# Nanobody variants against Marinobacter ComEA

The target is competence protein ComEA from Marinobacter.

Target sequence: MKKTRQFFTSLALILSLFPVTAQVWAEEPAQQEASVVNINTATAAELAVLDGIGESKALAIVADRNANGPFESEDDLTRVRGIGDATVESNRNRITTR

Starting nanobody, numbered sequentially: QVQLQESGGGLVQAGGSLRLSCTTSGRTSDIEVLSWFRQAPGEEREFVGAILVSSGAADYADSVKGRFTISRDNAKNTFYLQMNSLKTEDTAVYYCAAALPSRLLLGGGSAYWGQGTQVTVSS

Structure prediction before any mutation:
Amino acid sequence: MKKTRQFFTSLALILSLFPVTAQVWAEEPAQQEASVVNINTATAAELAVLDGIGESKALAIVADRNANGPFESEDDLTRVRGIGDATVESNRNRITTR
Amino acid sequence: QVQLQESGGGLVQAGGSLRLSCTTSGRTSDIEVLSWFRQAPGEEREFVGAILVSSGAADYADSVKGRFTISRDNAKNTFYLQMNSLKTEDTAVYYCAAALPSRLLLGGGSAYWGQGTQVTVSS
Repeated sequence: MKKTRQFFTSLALILSLFPVTAQVWAEEPAQQEASVVNINTATAAELAVLDGIGESKALAIVADRNANGPFESEDDLTRVRGIGDATVESNRNRITTR
Repeated sequence: QVQLQESGGGLVQAGGSLRLSCTTSGRTSDIEVLSWFRQAPGEEREFVGAILVSSGAADYADSVKGRFTISRDNAKNTFYLQMNSLKTEDTAVYYCAAALPSRLLLGGGSAYWGQGTQVTVSS
């Protein structure tokens, strides 16, 4: 009879010795907002990268916030010509007012 | 700081044309967007159009699209609003406004505005 299974027990012991504390904080830091666009401070060029927003709508956003004051929420973006609820929803996790 | 002064307003008959000027001074190289707005008595200020200074791309309100054009004279630090096929409802005080990147606005203030120029379109 050959010993063909004994190696797996050694591997299991190695995994149990894996220090739980070592990997506890190896995963992600707090969610980063690296790609989030602030609609109250972003340039027209930065706004133009949003889904369904090109140079024309980006210009409209900048002009609107200058005339009517900052957006109070992300949904407030719909006050801008040519921007509806669908455009806001498609960018929801990519925009902020703060 | 940026200063803006509108000029070229006046009285014009419906169907006529008029060109407004917005002369800029100060830190004019930092202007990102130049916009035109108008306000008739008793009404809220209305967007007319804007130009992205870096590319020259422009956007216009539906009520003026095809009739109004924004342009720039780089040599004179001046922006223009060419208004064609004027209607009585175009009667308003016209303002230009300059937007700079927010990191260049001291105290997080608003865009810079001119004093306005009156346009009156008679029938």

All structures and binding effects described here come from computation, and none is an experimental measurement.

## CDR1 and CDR2 around the target's Ala44 and Leu59

The first design combines Glu32Asn in CDR1 with Ile51Leu in CDR2, and the calculation strongly disfavors it. In the starting nanobody, Glu32 rests against the target's Thr43 and Ala44, where a loop meets a helix, and hydrogen-bonds to the Ala44 backbone. The binder's Ile51 only grazes target Leu59. Asparagine may be too short to keep the hydrogen bond, but the variant has no reliably modelled complex, and the effects of the changes cannot be separated. The starting sequence remains the working design.

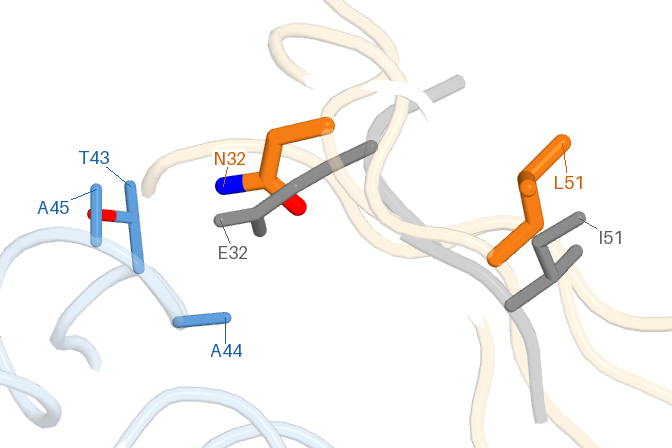
The Glu32Asn and Ile51Leu design near target Thr43, Ala44 and Ala45, with the old side chain in gray, the new in orange and target residues in blue. Throughout, dashed lines are the polar contacts of just the one model drawn; the text follows the consensus of the predictions, so the two can differ.

Leu52Phe, in CDR2, is expected to give a much weaker binder. Leu52 lies against Glu55 and Leu59 on a target helix, and with phenylalanine there the nanobody cannot be placed with confidence. Both side chains are hydrophobic, so the likely difficulty is fitting a broad, rigid ring where leucine sits.

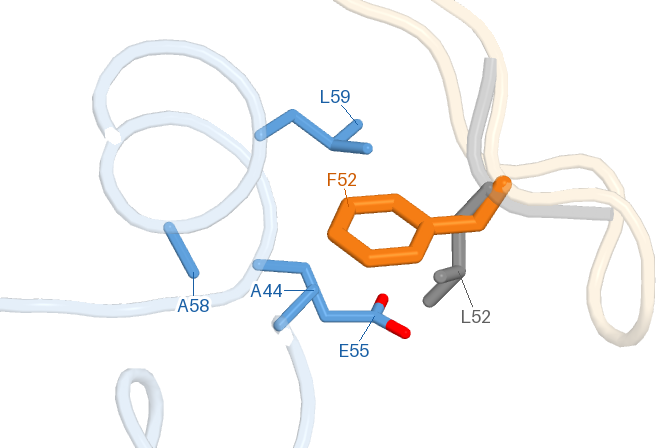
Leu52Phe overlaid on the earlier pose, with target Ala44, Glu55, Ala58 and Leu59.

For Val33His in CDR1, the predicted effect is strongly negative. Valine meets a nonpolar patch formed by the target's Leu59 and Val62. Histidine is larger and more polar, which plausibly suits that patch poorly, although its own contacts are too uncertain to describe.

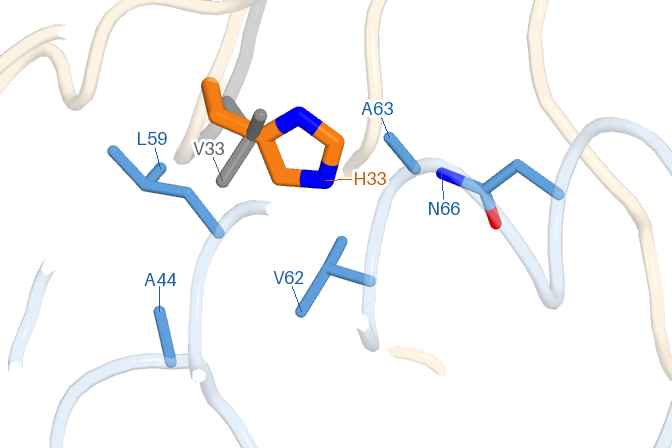
Val33His superimposed on the earlier pose, among target Ala44, Leu59, Val62, Ala63 and Asn66.

With Glu32Ile, computed binding goes down sharply. No dependable binding arrangement emerges. Isoleucine could in principle cover target Thr43 and Ala44, but its side chain cannot replace glutamate's hydrogen bond, which suggests that nonpolar contact is not enough here.

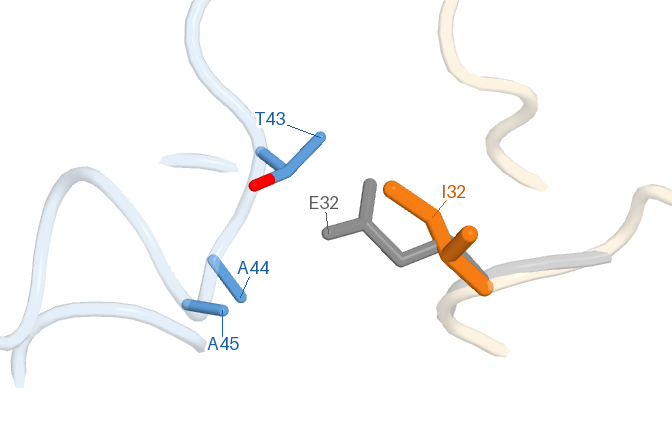
Glu32Ile placed on the earlier pose beside target Thr43, Ala44 and Ala45.

Glu32Gln is predicted to be highly deleterious. Glutamine keeps glutamate's length and can form hydrogen bonds, yet the modelled complex is again uncertain. Every replacement tried here removes the negative charge, so the carboxylate itself may matter. That would make chemical sense at target Ala44, since exposed backbone NH groups at the start of a helix are good partners for an acidic side chain.

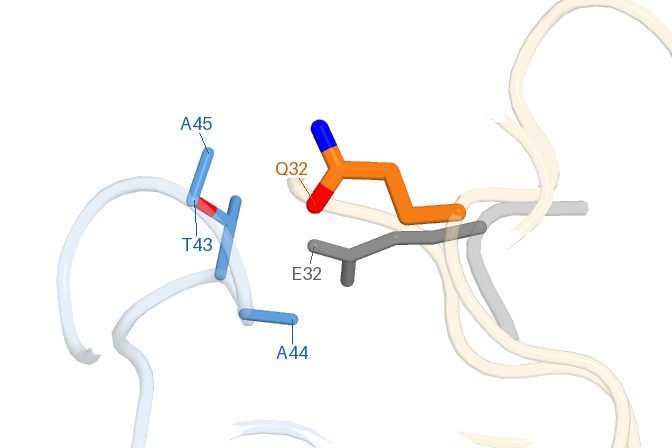
Glu32Gln next to target Thr43, Ala44 and Ala45.

The calculation heavily disfavors Val33Ile. Isoleucine keeps valine's branching and nonpolar character and adds just one carbon, but the nanobody no longer has a well-defined placement. The fit against target Leu59 and Val62 appears to leave little spare room. None of the changes so far is carried forward.

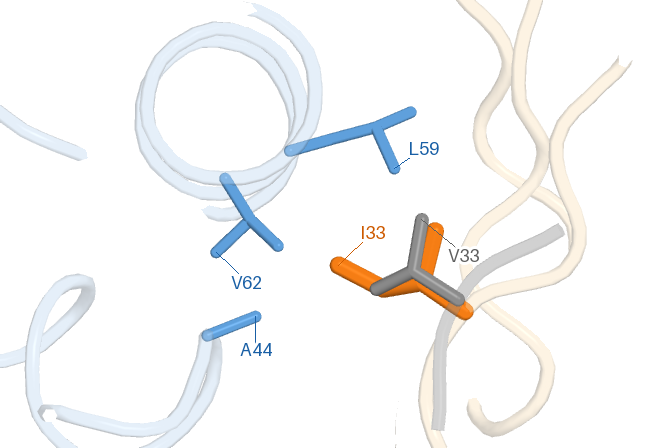
Val33Ile with target Ala44, Leu59 and Val62.

## The target's helical face and flanking loops

Ala57Val, in CDR2, is predicted to be beneficial and enters the working design. Both alanine and valine contact target Glu55, and valine may cover more of the nonpolar stem of that side chain. Meanwhile, binder Leu52 loses its packing against target Leu59, and binder Asp59 gives up its hydrogen bond and packing with target Ser56. The contacts alone therefore do not account for the gain.

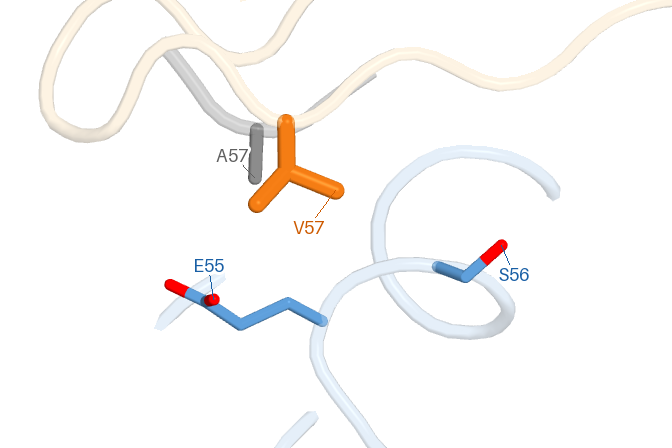
Ala57Val beside target Glu55 and Ser56.

Pairing Val33Leu with the CDR3 change Arg103Val sends computed binding far down, and neither is kept. Leu33 still touches target Leu59 and Val62 and also reaches Ala63, while binder Leu52 regains its contact with Leu59. Arg103 only brushes target Thr43, and Val103 has no consistent partner. Added contact evidently need not mean a better fit. Crowding at position 33 would agree with the histidine and isoleucine results, but losing the arginine may also contribute.

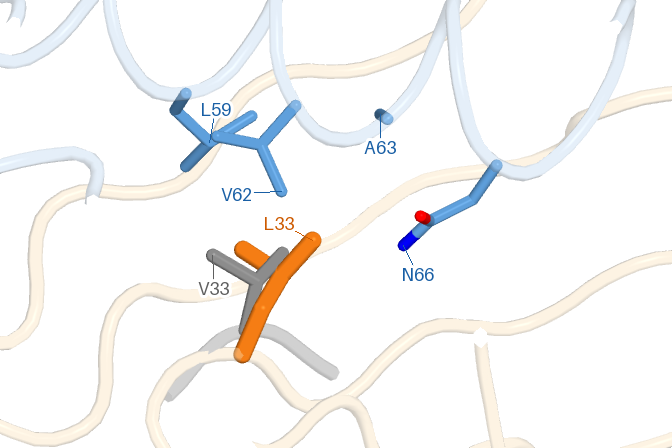
Val33Leu among target Leu59, Val62, Ala63 and Asn66.

Arg103Asn on its own has a negative predicted effect, so arginine stays. Its faint contact with target Thr43 disappears, and asparagine makes no lasting contact in its place. So marginal an interaction hardly explains the result. Arginine may instead help through overall charge or the shape of CDR3.

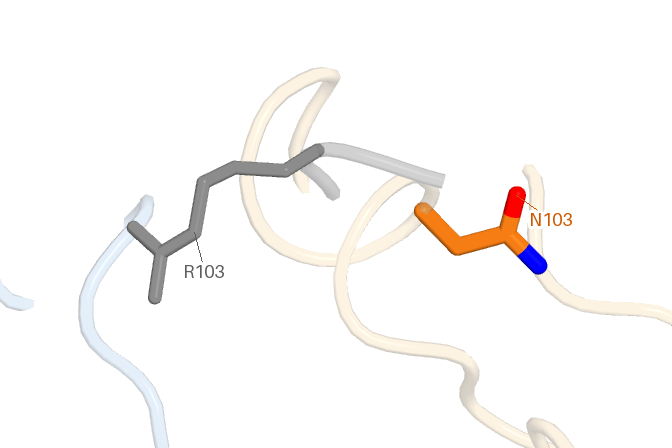
Arg103Asn with the old binder overlaid on the new pose and no target residue near enough to draw.

The design carrying Asp59Trp in CDR2 and Ala99Thr in CDR3 is expected to be a far weaker binder and is set aside. In the working design, Asp59 forms a salt bridge with Arg81 in a target loop, and Ala99 lightly touches target Val62 and Asn66. Tryptophan removes the charge and adds considerable bulk, while threonine adds a branch close to the helix. Either could be responsible, and there is no trustworthy structure of the variant to inspect.

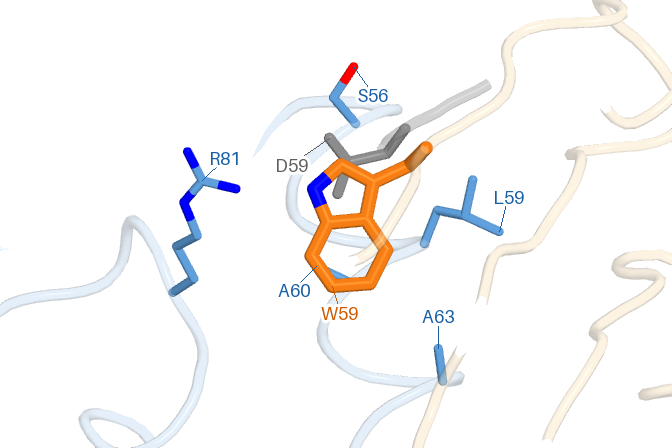
Asp59Trp with target Ser56, Leu59, Ala60, Ala63 and Arg81.

## CDR3 and CDR2 at the target's Asn66, Thr41 and Leu59

Ala111Gly, in CDR3, is favored by the calculation and joins Val57 in the working design. Alanine leans against target Asn66, whereas glycine hydrogen-bonds to it through the binder's backbone. Binder Ala99 now also settles against Asn66. Removing the methyl group probably lets the main chain approach more closely or adopt a more suitable angle.

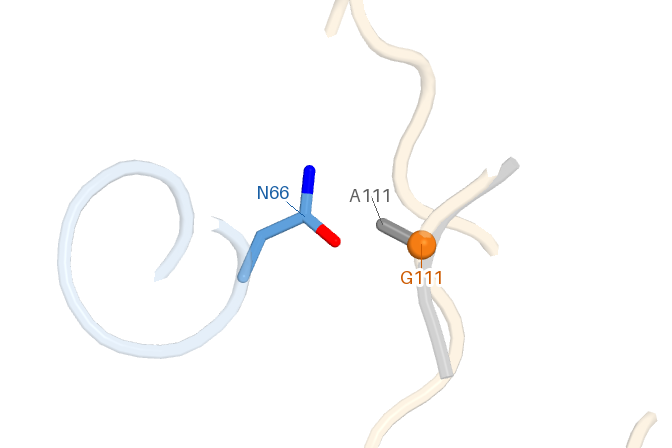
Ala111Gly beside target Asn66.

Ser102Pro, also in CDR3, is predicted to be neutral, leaving the working design as it is. Serine contacts Thr41 in a target loop and hydrogen-bonds to its backbone. Proline keeps the contact without the bond. Its ring may compensate by stiffening CDR3, or the bond may be worth little in competition with water.

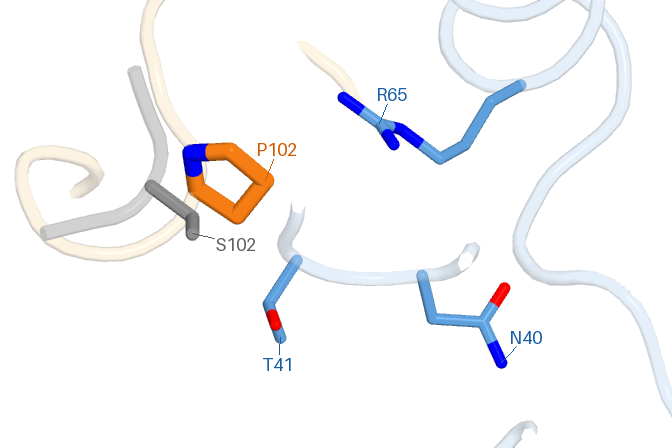
Ser102Pro near target Asn40, Thr41 and Arg65.

When Ser102Pro is combined with Ala50Ser in CDR2, computed binding goes up, and both changes are carried forward. Pro102 again sits against target Thr41 without serine's hydrogen bond, and Ser50 contacts target Leu59 just as alanine does. Because proline alone is about neutral, the comparison points to Ala50Ser, at least when Pro102 is present. The contacts at position 50 do not reveal why the added hydroxyl helps.

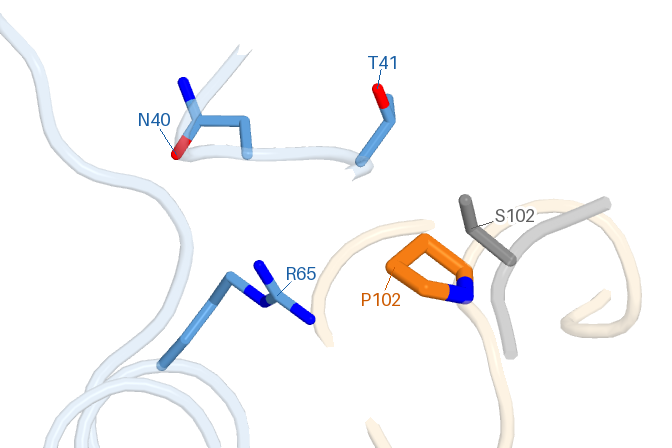
Ser102Pro in the paired design, with target Asn40, Thr41 and Arg65.

Leu52Lys has a large negative predicted effect and is not adopted. In the current working design, Leu52 nestles against target Ala44 and Leu59, both nonpolar. The lysine variant yields no convincing complex, possibly because its charged tip would have to shed water in hydrophobic surroundings.

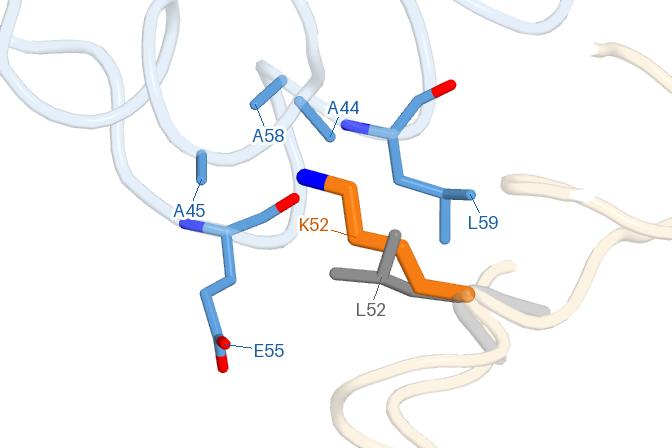
Leu52Lys overlaid on the earlier pose, with target Ala44, Ala45, Glu55, Ala58 and Leu59.

The calculation strongly disfavors Leu52Ile, so leucine is retained. Isoleucine keeps the contacts with target Ala44 and Leu59 and also touches Glu55, so no missing partner explains the drop. It has leucine's volume but branches nearer the backbone. Taken with phenylalanine and lysine, this suggests that the site depends on leucine's particular shape.

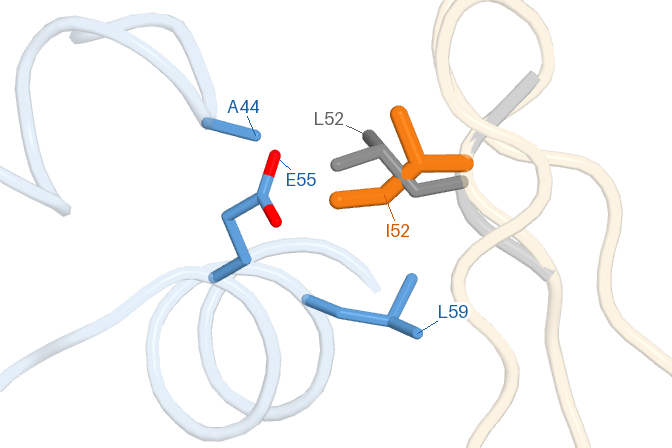
Leu52Ile with target Ala44, Glu55 and Leu59.

Gly111Val is predicted to be severely deleterious, and glycine stays. Valine touches target Asn66, but the backbone hydrogen bond is gone. Binder Ala99 also loses its packing with Asn66, as does framework Trp113 with target Ala67. The side chain seems to prop this region away from the helix, which fits the predicted order of glycine first, then alanine, then valine.

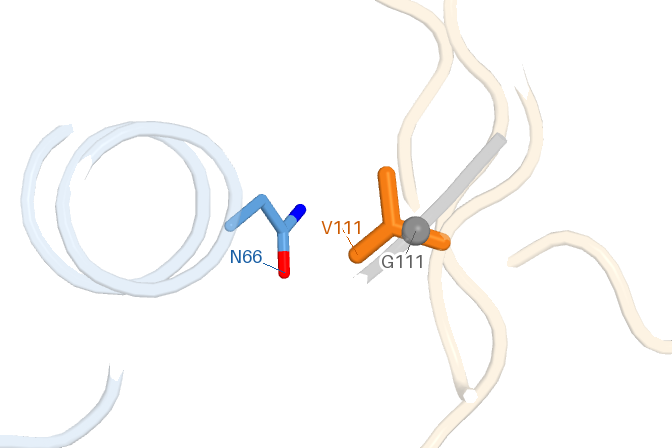
Gly111Val beside target Asn66.

## The interface as a whole

The best design in the series carries Ala50Ser, Ala57Val, Ser102Pro and Ala111Gly, and it is expected to be a much stronger binder than the starting nanobody.

Its sequence: QVQLQESGGGLVQAGGSLRLSCTTSGRTSDIEVLSWFRQAPGEEREFVGSILVSSGVADYADSVKGRFTISRDNAKNTFYLQMNSLKTEDTAVYYCAAALPPRLLLGGGSGYWGQGTQVTVSS

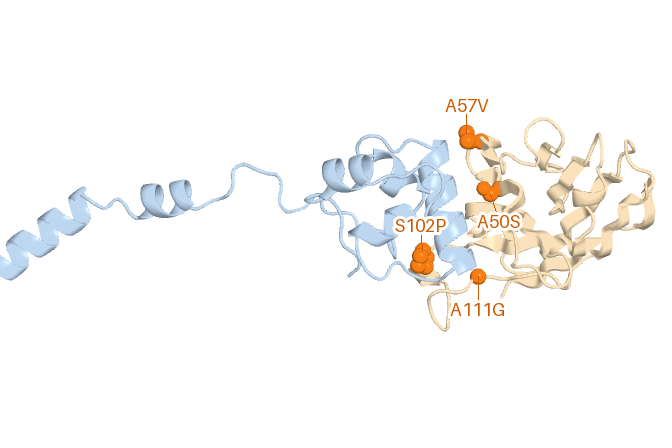
The final complex, with the target in pale blue, the binder in pale orange and side chains that differ from the start as orange spheres.

The predictions favor a binder that fits closely along ComEA's helical face from Glu55 to Ala67. The nonpolar center calls for valine at binder position 33, against target Leu59 and Val62, and leucine at 52, against target Ala44 and Leu59. Valine is preferred to alanine at 57, and serine to alanine at 50 when accompanied by Pro102. Position 111 does best as glycine, whose backbone can reach target Asn66, with binder Ala99 and Trp113 packing nearby.

Around that center, the favored design keeps polar partners: Glu32 for the backbone of target Ala44, Ser55 for target Glu55, and Asp59 for target Arg81. In the final model, Arg81 also forms a salt bridge with framework Asp62 and a hydrogen bond with the backbone of framework Tyr60. Of these binder residues, only Glu32 is tested on its own. Arg103 is worth retaining despite its minimal contact, while position 102 accepts serine or proline.

The calculations argue against removing the charge at binder position 32, enlarging 33 or 111, and changing the shape or charge of 52. Even conservative replacements at 32, 33 and 52 carry large predicted penalties, so preserving the general type of side chain does not appear to be enough on this surface.